The binder, a nanobody, covered a mostly helical surface of a phage head-tail connector protein from Eggerthellaceae, where aromatic and aliphatic side chains lay among charged ones. All complexes described here were modeled, and the binding outcomes drawn from them are predictions, not measurements.

Target sequence: MELLDECRIAVRVASRSLDPELEMLIADAKRDMERVGVRPELLGDDAMDAMAKSAVVCFVKSHFGLDASPDERAFFEQSYRSHVAALLNSDANSASGGGAA

Starting nanobody: QVQLVESGGGLVQAGGSLRLSCAASGSISNVLLEGWYRQAPGKQRELVAAIDLEAFEMYADSVKGRFTISRDNAKNTVYLQMNSLKPGDTAVYYCNLDIAEEDYPVSYWGQGTQVTVSS

Folding the sequences together gives this model.
């Protein structure tokens, strides 16, 4: 399943009319992860790391729309940071795996 | 079509423990998120704990260190181990399962189980 489709389902939106907002949030999540040290190889559209994908979903649930309660948004914001921390500490994010061939 | 059967609620004294179970049956595929919500009288429903498709565990701040979510894939069952219970944990607890069915999001809910923590 494509990441955009997973995000749309996660926020329980049936219409594709909000896809531009979802795409913007996906890009924001990836940019934030790169900024803190996640290797770009884990964030690619074709071979995205599974933990990175879960982090994006949490980010989207935390920021999408105005219908979620402040507590639910805070829950998923903290969950996003926890996923990113786990990803930063993973073997997949190590410098030896980052493209040295 | 998925059916969720909850069990394990009840009355317990503060400091005690309970284990909630949520058994899922039916056509279960493309699981995105499983979790537990709770709702106390006069309050909004709140997300308590969740486990994602990669088995990453997530918790509300109010229950971290006391509650543990886990999944048994062989039994299609999600558990919530609740330790060091406080009167503020008193609520109806609901199991939730979010799946993708043929490109449509589908959310399933249990009927809820009462947890009452006496001081």
């Amino acid at each position: 399943m494509e990441l955009l489709d997973e995000c749309r389902i996660a926020v329980r939106v049936a219409s594709r009319s909000l896809d531009p907002e979802l795409e913007m949030l996906i890009a924001d999540a990836k940019r934030d992860m790169e900024r803190v040290g996640v290797r770009p190889e884990l964030l690619g559209d074709d071979a995205m790391d599974a933990m990175a994908k879960s982090a994006v979903v949490c980010f989207v649930k935390s920021h999408f729309g105005l219908d979620a309660s402040p507590d639910e948004r805070a829950f998923f914001e903290q969950s996003y940071r926890s996923h990113v921390a786990a990803l930063l500490n993973s073997d997949a994010n190590s410098a030896s795996g980052g493209g040295a061939a | 079509q998925v059916q969720l059967v909850e069990s394990g609620g009840g009355l317990v004294q503060a400091g005690g423990s309970l284990r909630l179970s949520c058994a899922a049956s039916g056509s279960i595929s493309n699981v995105l998120l499983e979790g537990w919500y709770r709702q106390a009288p006069g309050k909004q429903r709140e997300l308590v704990a969740a486990i994602d498709l990669e088995a990453f565990e997530m918790y509300a701040d109010s229950v971290k260190g006391r509650f543990t979510i886990s999944r048994d894939n062989a039994k299609n069952t999600v558990y919530l181990q609740m330790n060091s219970l406080k009167p503020g944990d008193t609520a109806v607890y609901y199991c939730n399962l979010d799946i993708a069915e043929e490109d449509y999001p589908v959310s399933y809910w249990g009927q809820g189980t009462q947890v009452t923590v006496s001081s």

Residues are numbered sequentially along each chain, not by an antibody scheme, and all mutations were in the binder. Each mutant was built on and compared with the baseline, the best design up to that point.

The first mutant was A100E+Y104L+S107R, all in CDR3. A100 had grazed target M1 and I9, Y104 had no steady partner, and S107 had hydrogen-bonded to target R12. Predicted binding was weaker. The complex could not be modeled reliably, leaving the cause open.

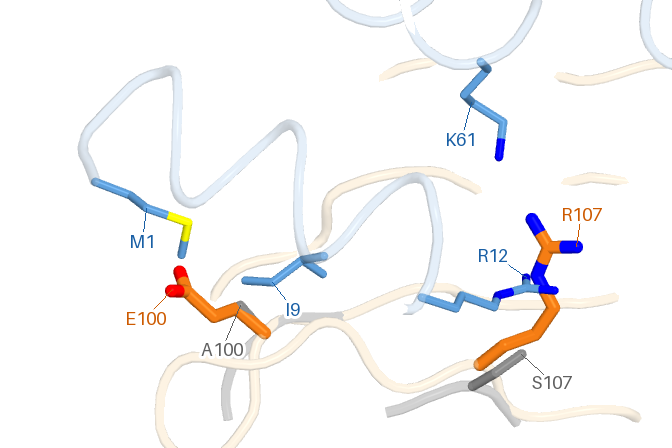
S107R and A100E overlaid on the baseline pose near target M1, I9, R12 and K61, with old side chains gray, new ones orange and target residues blue. Throughout, dashed lines are the polar contacts of just the one model drawn; some don't hold up in repeat predictions, and the text doesn't count them.

F56L+N96Y changed a CDR2 ring that lay against target M51 and H83, and a CDR3 residue that brushed target R12. The pair was predicted to impair binding. No clear binding mode emerged; leucine may have covered less surface than the ring, or tyrosine may have been too bulky.

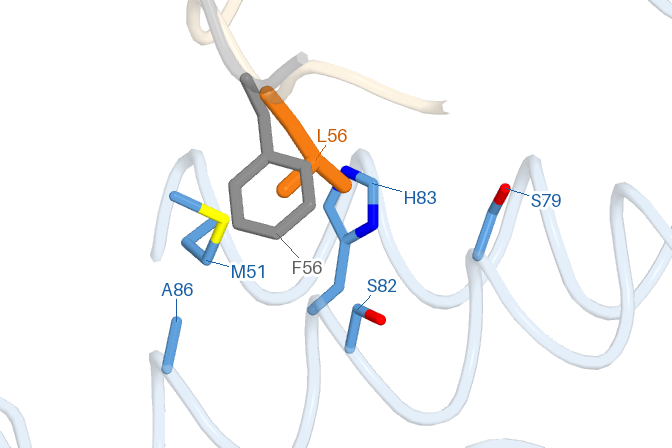
F56L overlaid on the baseline pose near target M51, S79, S82 and H83.

L33I+L53Q+S107R altered each CDR. L33 had rested on target F76, L53 had only skimmed target E6, and S107 had hydrogen-bonded to target R12. Predicted binding was stronger, and this mutant became the baseline. I33 kept the F76 contact, while Q53 hydrogen-bonded to E6, an amide plausibly suiting a carboxylate better than leucine had. R107 lay against R12 despite the like charges of target R12 and K61. The individual contributions were not separated.

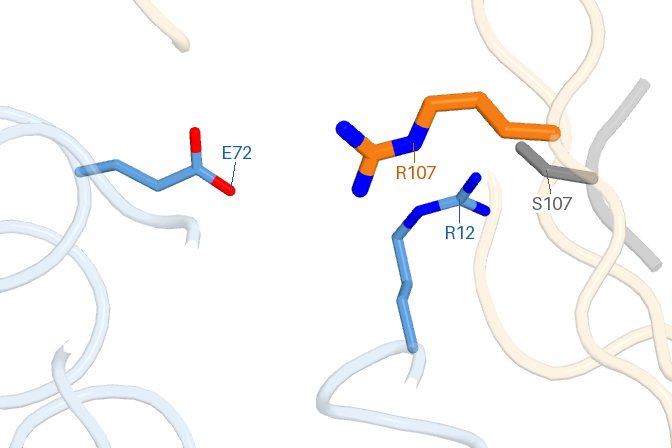
S107R with target R12 and E72.

In F56Y+Y59R, both CDR2 sites had been engaged: F56 with target A50, M51, S54 and H83, and Y59 through a backbone hydrogen bond to target Q78. Predicted binding was much weaker. The binder's placement became uncertain, perhaps because the added hydroxyl fitted poorly or because arginine disturbed the loop.

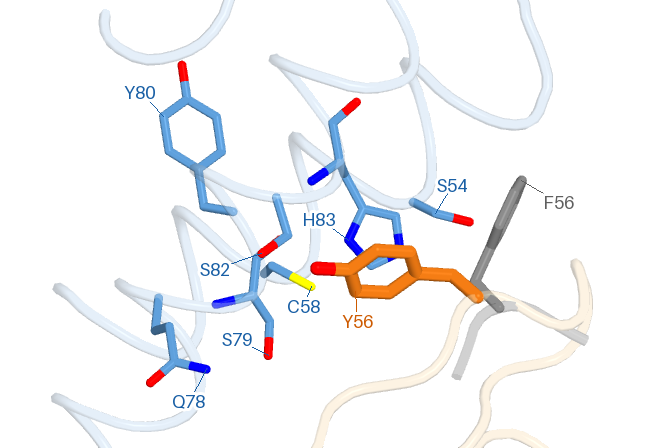
F56Y overlaid on the baseline pose near target S54, S79 and H83.

F56G+Y104N removed that same CDR2 ring and a CDR3 ring that leaned on target A14. These mutations were predicted to impair binding. Neither new residue held a steady contact, and the binder shifted. Its D52 gained a salt bridge to target K61 and a contact with F76, and its E54 hydrogen-bonded to target S54. However, binder I33 and L47 left F76, and binder A50 left target F75. The new contacts apparently did not repay the lost hydrophobic packing.

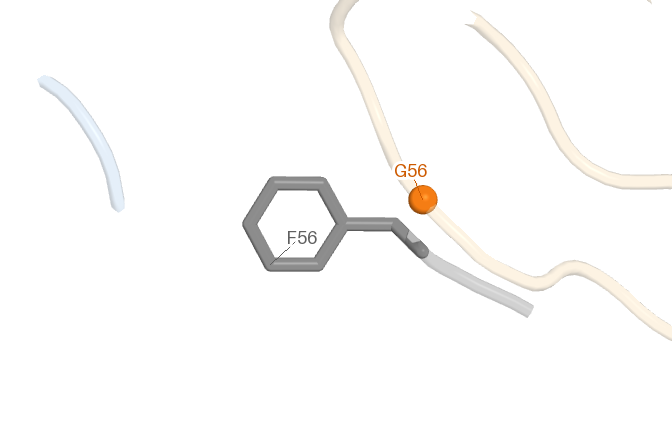
F56G, with the baseline binder overlaid on the mutant's pose.

D52F+D98E+Y104L replaced a CDR2 hydrogen bond to target S54, a marginal CDR3 contact with target R12, and the ring on target A14. Predicted binding fell sharply. With no dependable model of the complex, the loss could not be assigned.

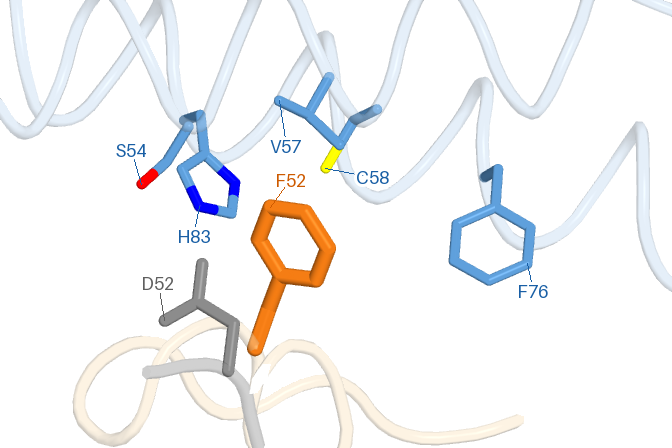
D52F with target S54, V57, C58, F76 and H83.

V31I+I33L+D52F combined two CDR1 mutations with phenylalanine at 52. V31 had lacked a steady contact, I33 had lain on target F76, and D52 had bonded to target S54. Here predicted binding was far weaker. No convincing pose was found; losing the aspartate's hydrogen bond was one possible contributor.

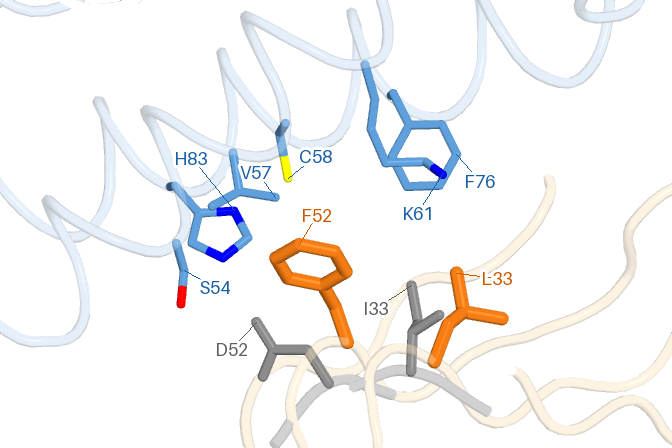
D52F and I33L with target S54, V57, K61 and F76.

D52N+D103Y neutralized the partner of target S54 and put a ring in CDR3 where aspartate had grazed target I9. The combination was predicted to impair binding severely. Asparagine can still hydrogen-bond, but the complex was too uncertain to show whether it did. Removing acidic groups may have mattered near the target's basic residues.

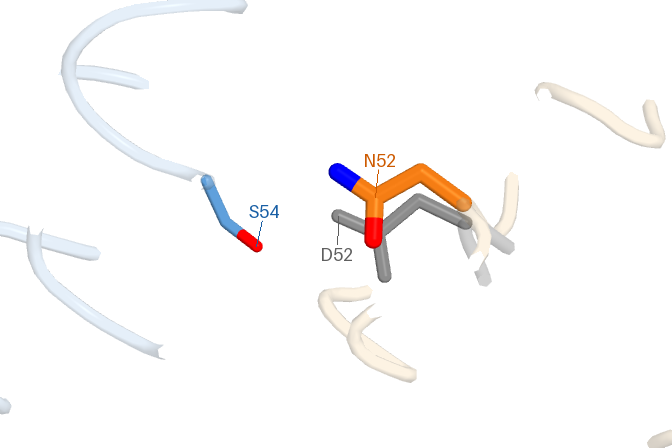
D52N overlaid on the baseline pose beside target S54.

D52F+D98E+P105G again changed the residues facing target S54 and R12, along with a CDR3 proline seated on target R12 and V13. Predicted binding was weaker. F52 nestled among target C58, F75, F76 and S79, and the longer E98 formed salt bridges with target R12 and K61, but G105 only brushed target I9 and R12. Binder I33 reached K61, M58 traded target F76 and H83 for Q78 and S82, and E54 left target A50. Losing proline's packing and rigidity may have outweighed the gains.

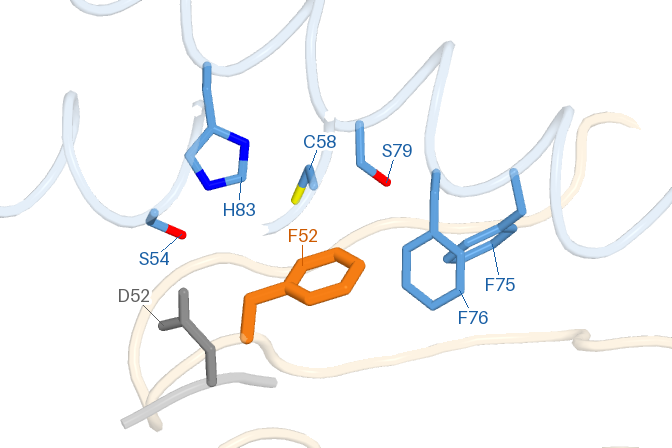
D52F with target S54, C58, F75, F76 and S79.

F56H+P105D+R107E affected the ring on target A50, M51, S54 and H83, the proline on target R12 and V13, and the arginine beside R12. The result was much weaker predicted binding, without a trustworthy pose. Acidic residues might have complemented R12, but any such benefit was probably outweighed by making nonpolar contact residues polar.

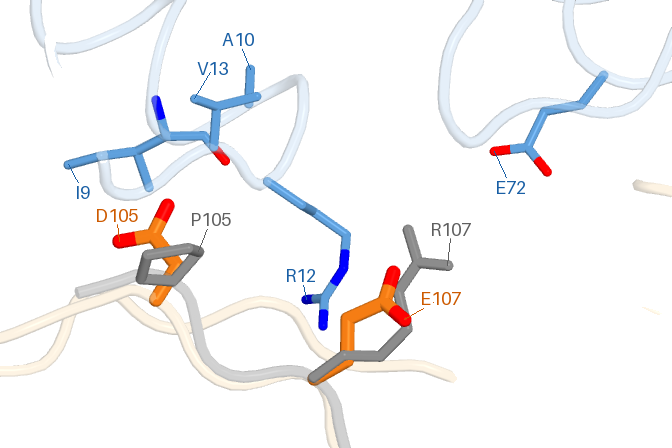
P105D and R107E overlaid on the baseline pose near target I9, R12 and V13.

E54L+F56H changed neighboring CDR2 residues that both touched target A50, with F56 also covering target M51, S54 and H83. A large loss of binding was predicted. The binder found no settled position. Histidine, smaller and more polar than phenylalanine, may have suited this patch poorly, though it was not tested alone.

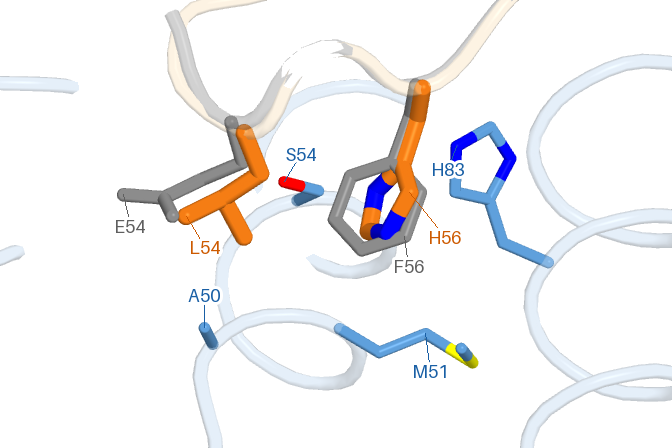
F56H and E54L overlaid on the baseline pose near target A50, M51, S54 and H83.

F56G+A100D removed the CDR2 ring from that patch and charged a CDR3 alanine lying on target I9. Predicted binding weakened. D100 still touched I9, but G56 had no steady partner and the binder moved. As with F56G+Y104N, its D52 reached target K61 and F76 while I33, L47 and A50 lost their hold on target F75 and F76. Binder E54 also approached the like charge of target E6. The recurring shift suggested that F56 helped position the whole binder.

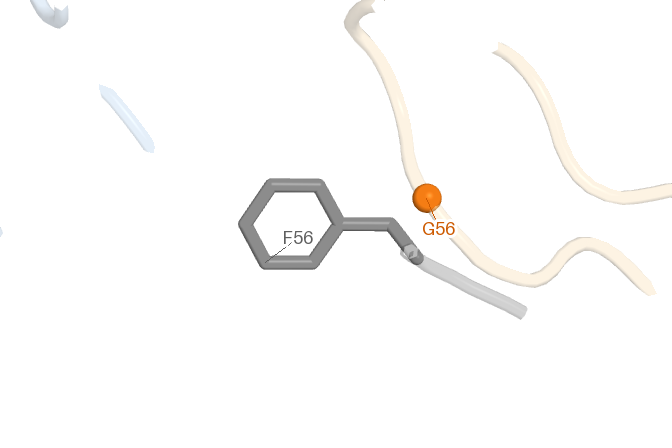
F56G in the A100D-containing mutant, with the baseline binder overlaid on the new pose.

In L32R+D103E, the CDR1 leucine had been packed against target I9, which D103 only grazed. This mutant was predicted to impair binding greatly. Its pose was unresolved, but a long, charged arginine against an aliphatic side chain seemed a likelier cause than the conservative acidic swap.

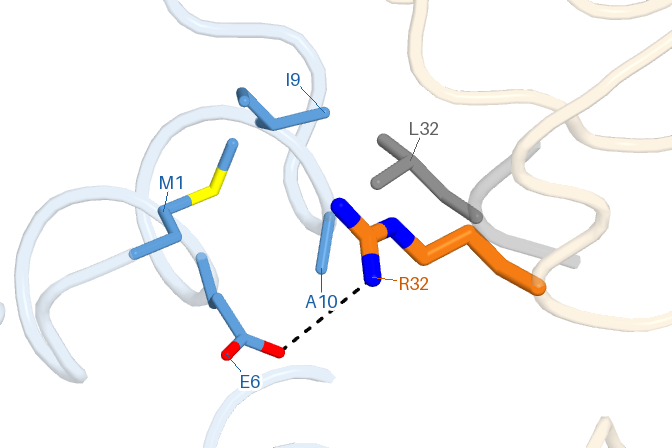
L32R with target M1, E6, I9 and A10.

A50I+Y59F changed a CDR2 alanine that sat against target F75 and the tyrosine whose backbone bonded to target Q78. Predicted binding dropped steeply, and no reliable complex resulted. Since phenylalanine retains the backbone groups, crowding of F75 by the branched isoleucine was the more plausible explanation.

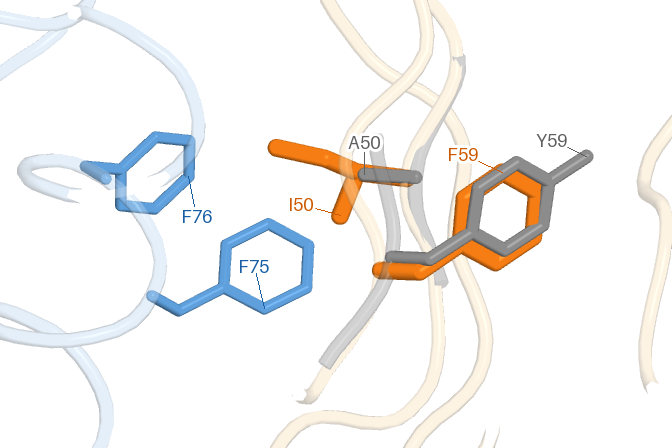
A50I and Y59F overlaid on the baseline pose near target F75 and F76.

D52Y+E54Y replaced two CDR2 carboxylates, which had respectively hydrogen-bonded to target S54 and rested on target A50. Predicted binding was much stronger, and this mutant became the baseline. Y52 lay over target S54 and V57 and hydrogen-bonded to target E6, whereas Y54 made no steady contact. Binder L32 additionally reached target E6 and A10, and I33 reached target K61. Tyrosine at 52 offered both a ring and a hydroxyl, a combination that phenylalanine and asparagine lacked. Removing negative charge near E6 may also have helped, so neither mutation could be credited alone.

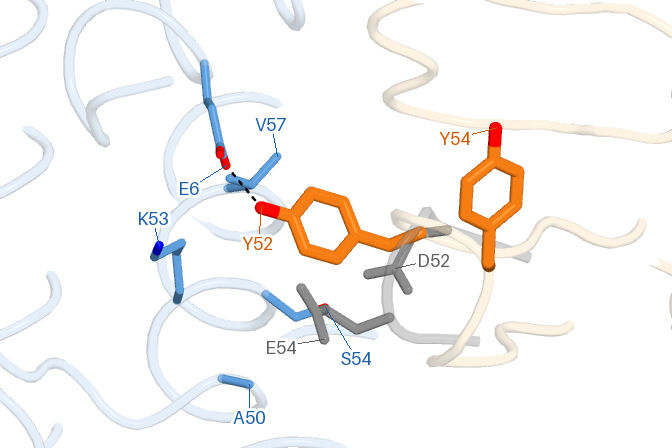
D52Y and E54Y with target E6, A50, K53, S54 and V57.

S29T+A100E+P105G changed a CDR1 serine with no steady contact, the alanine on target I9, and the proline, which now spanned target I9, R12, V13 and A14. The mutations were predicted to impair binding markedly. T29 remained unengaged and E100 touched target M1 and I9, but G105 barely reached I9 and R12. The lost proline packing was the most evident explanation.

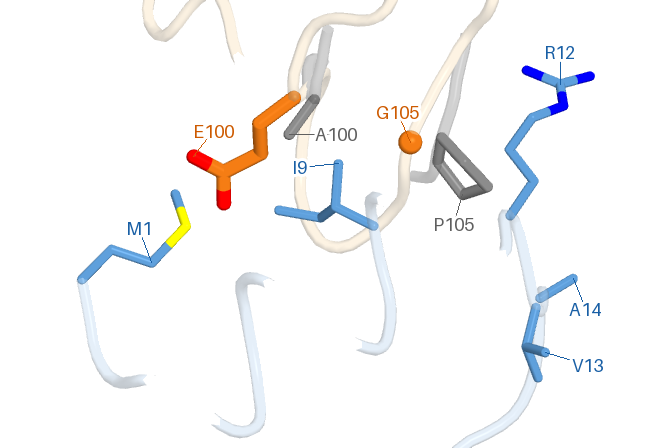
P105G and A100E with target M1, I9, R12, V13 and A14.

Y52V+F56H+I99Y altered the tyrosine bridging target E6, S54 and V57, the phenylalanine on target A50, M51 and S54, and a CDR3 isoleucine that skimmed target I9. Predicted binding was far weaker, with no well-defined pose. Valine could supply neither tyrosine's reach nor its hydrogen bond, and histidine at 56 may have compounded the loss.

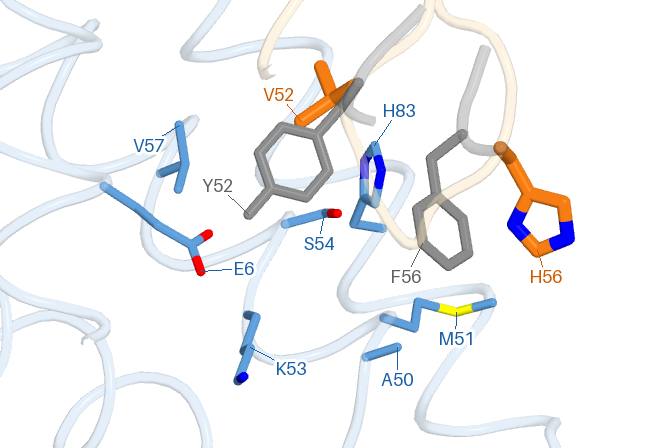
Y52V and F56H with target E6, A50, M51, S54 and V57.

L32I+A100E changed the leucine on target E6, I9 and A10 and the alanine on I9. Predicted binding was essentially unchanged, and the baseline was retained. Both new residues kept those contacts and added target M1. Binder Y52 also touched target K53, M58 touched target C58, and the E57 backbone hydrogen-bonded to target H83, without evident net benefit. The tolerance of A100E here further implicated P105G in the loss seen with S29T+A100E+P105G.

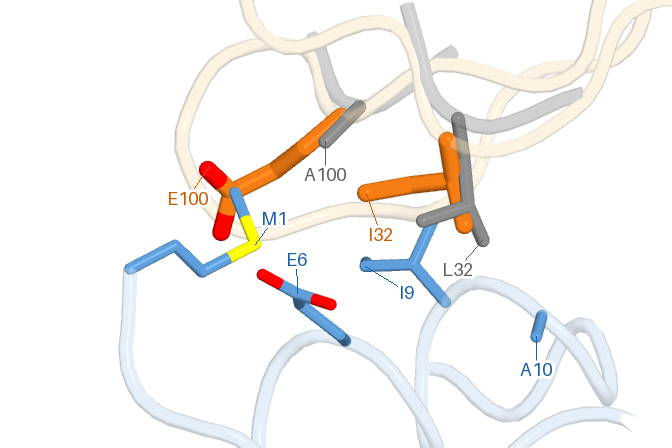
L32I and A100E with target M1, E6, I9 and A10.

The best design overall carried L33I+D52Y+L53Q+E54Y+S107R. Its predicted binding was much stronger than that of the starting nanobody, although confidence in the modeled interface was only moderate.

Final sequence: QVQLVESGGGLVQAGGSLRLSCAASGSISNVLIEGWYRQAPGKQRELVAAIYQYAFEMYADSVKGRFTISRDNAKNTVYLQMNSLKPGDTAVYYCNLDIAEEDYPVRYWGQGTQVTVSS

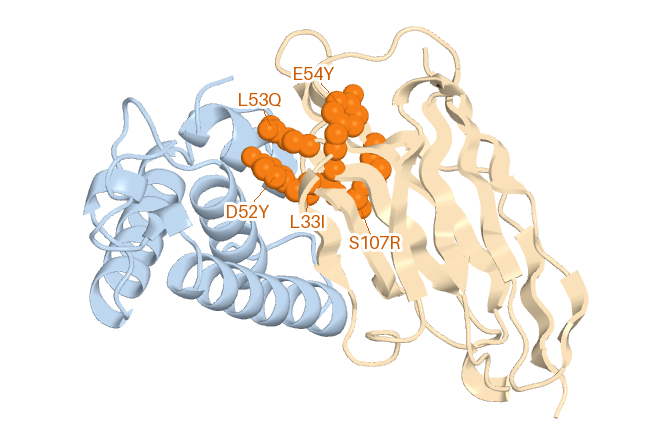
The final complex, with the target pale blue, the binder pale orange and side chains that differ from the start as orange spheres.

Taken together, the predictions favored nonpolar coverage of target F75 and F76 by binder I33, L47, M58, A60 and a small A50, with phenylalanine at binder 56 over target A50, M51 and S54. Along target I9 to A14, they favored leucine or isoleucine at binder 32 and proline at 105. Target E6 was best served by neutral hydrogen-bond donors, binder Q53 and Y52, the latter also covering target V57. Binder 100 tolerated glutamate, while the value of Y54 and R107 remained unresolved. Because mutations always came in combination, the cautions were inferences: the predictions disfavored replacing F56 or P105, placing arginine at 32, enlarging binder A50, and trading hydrophobic packing for additional salt bridges.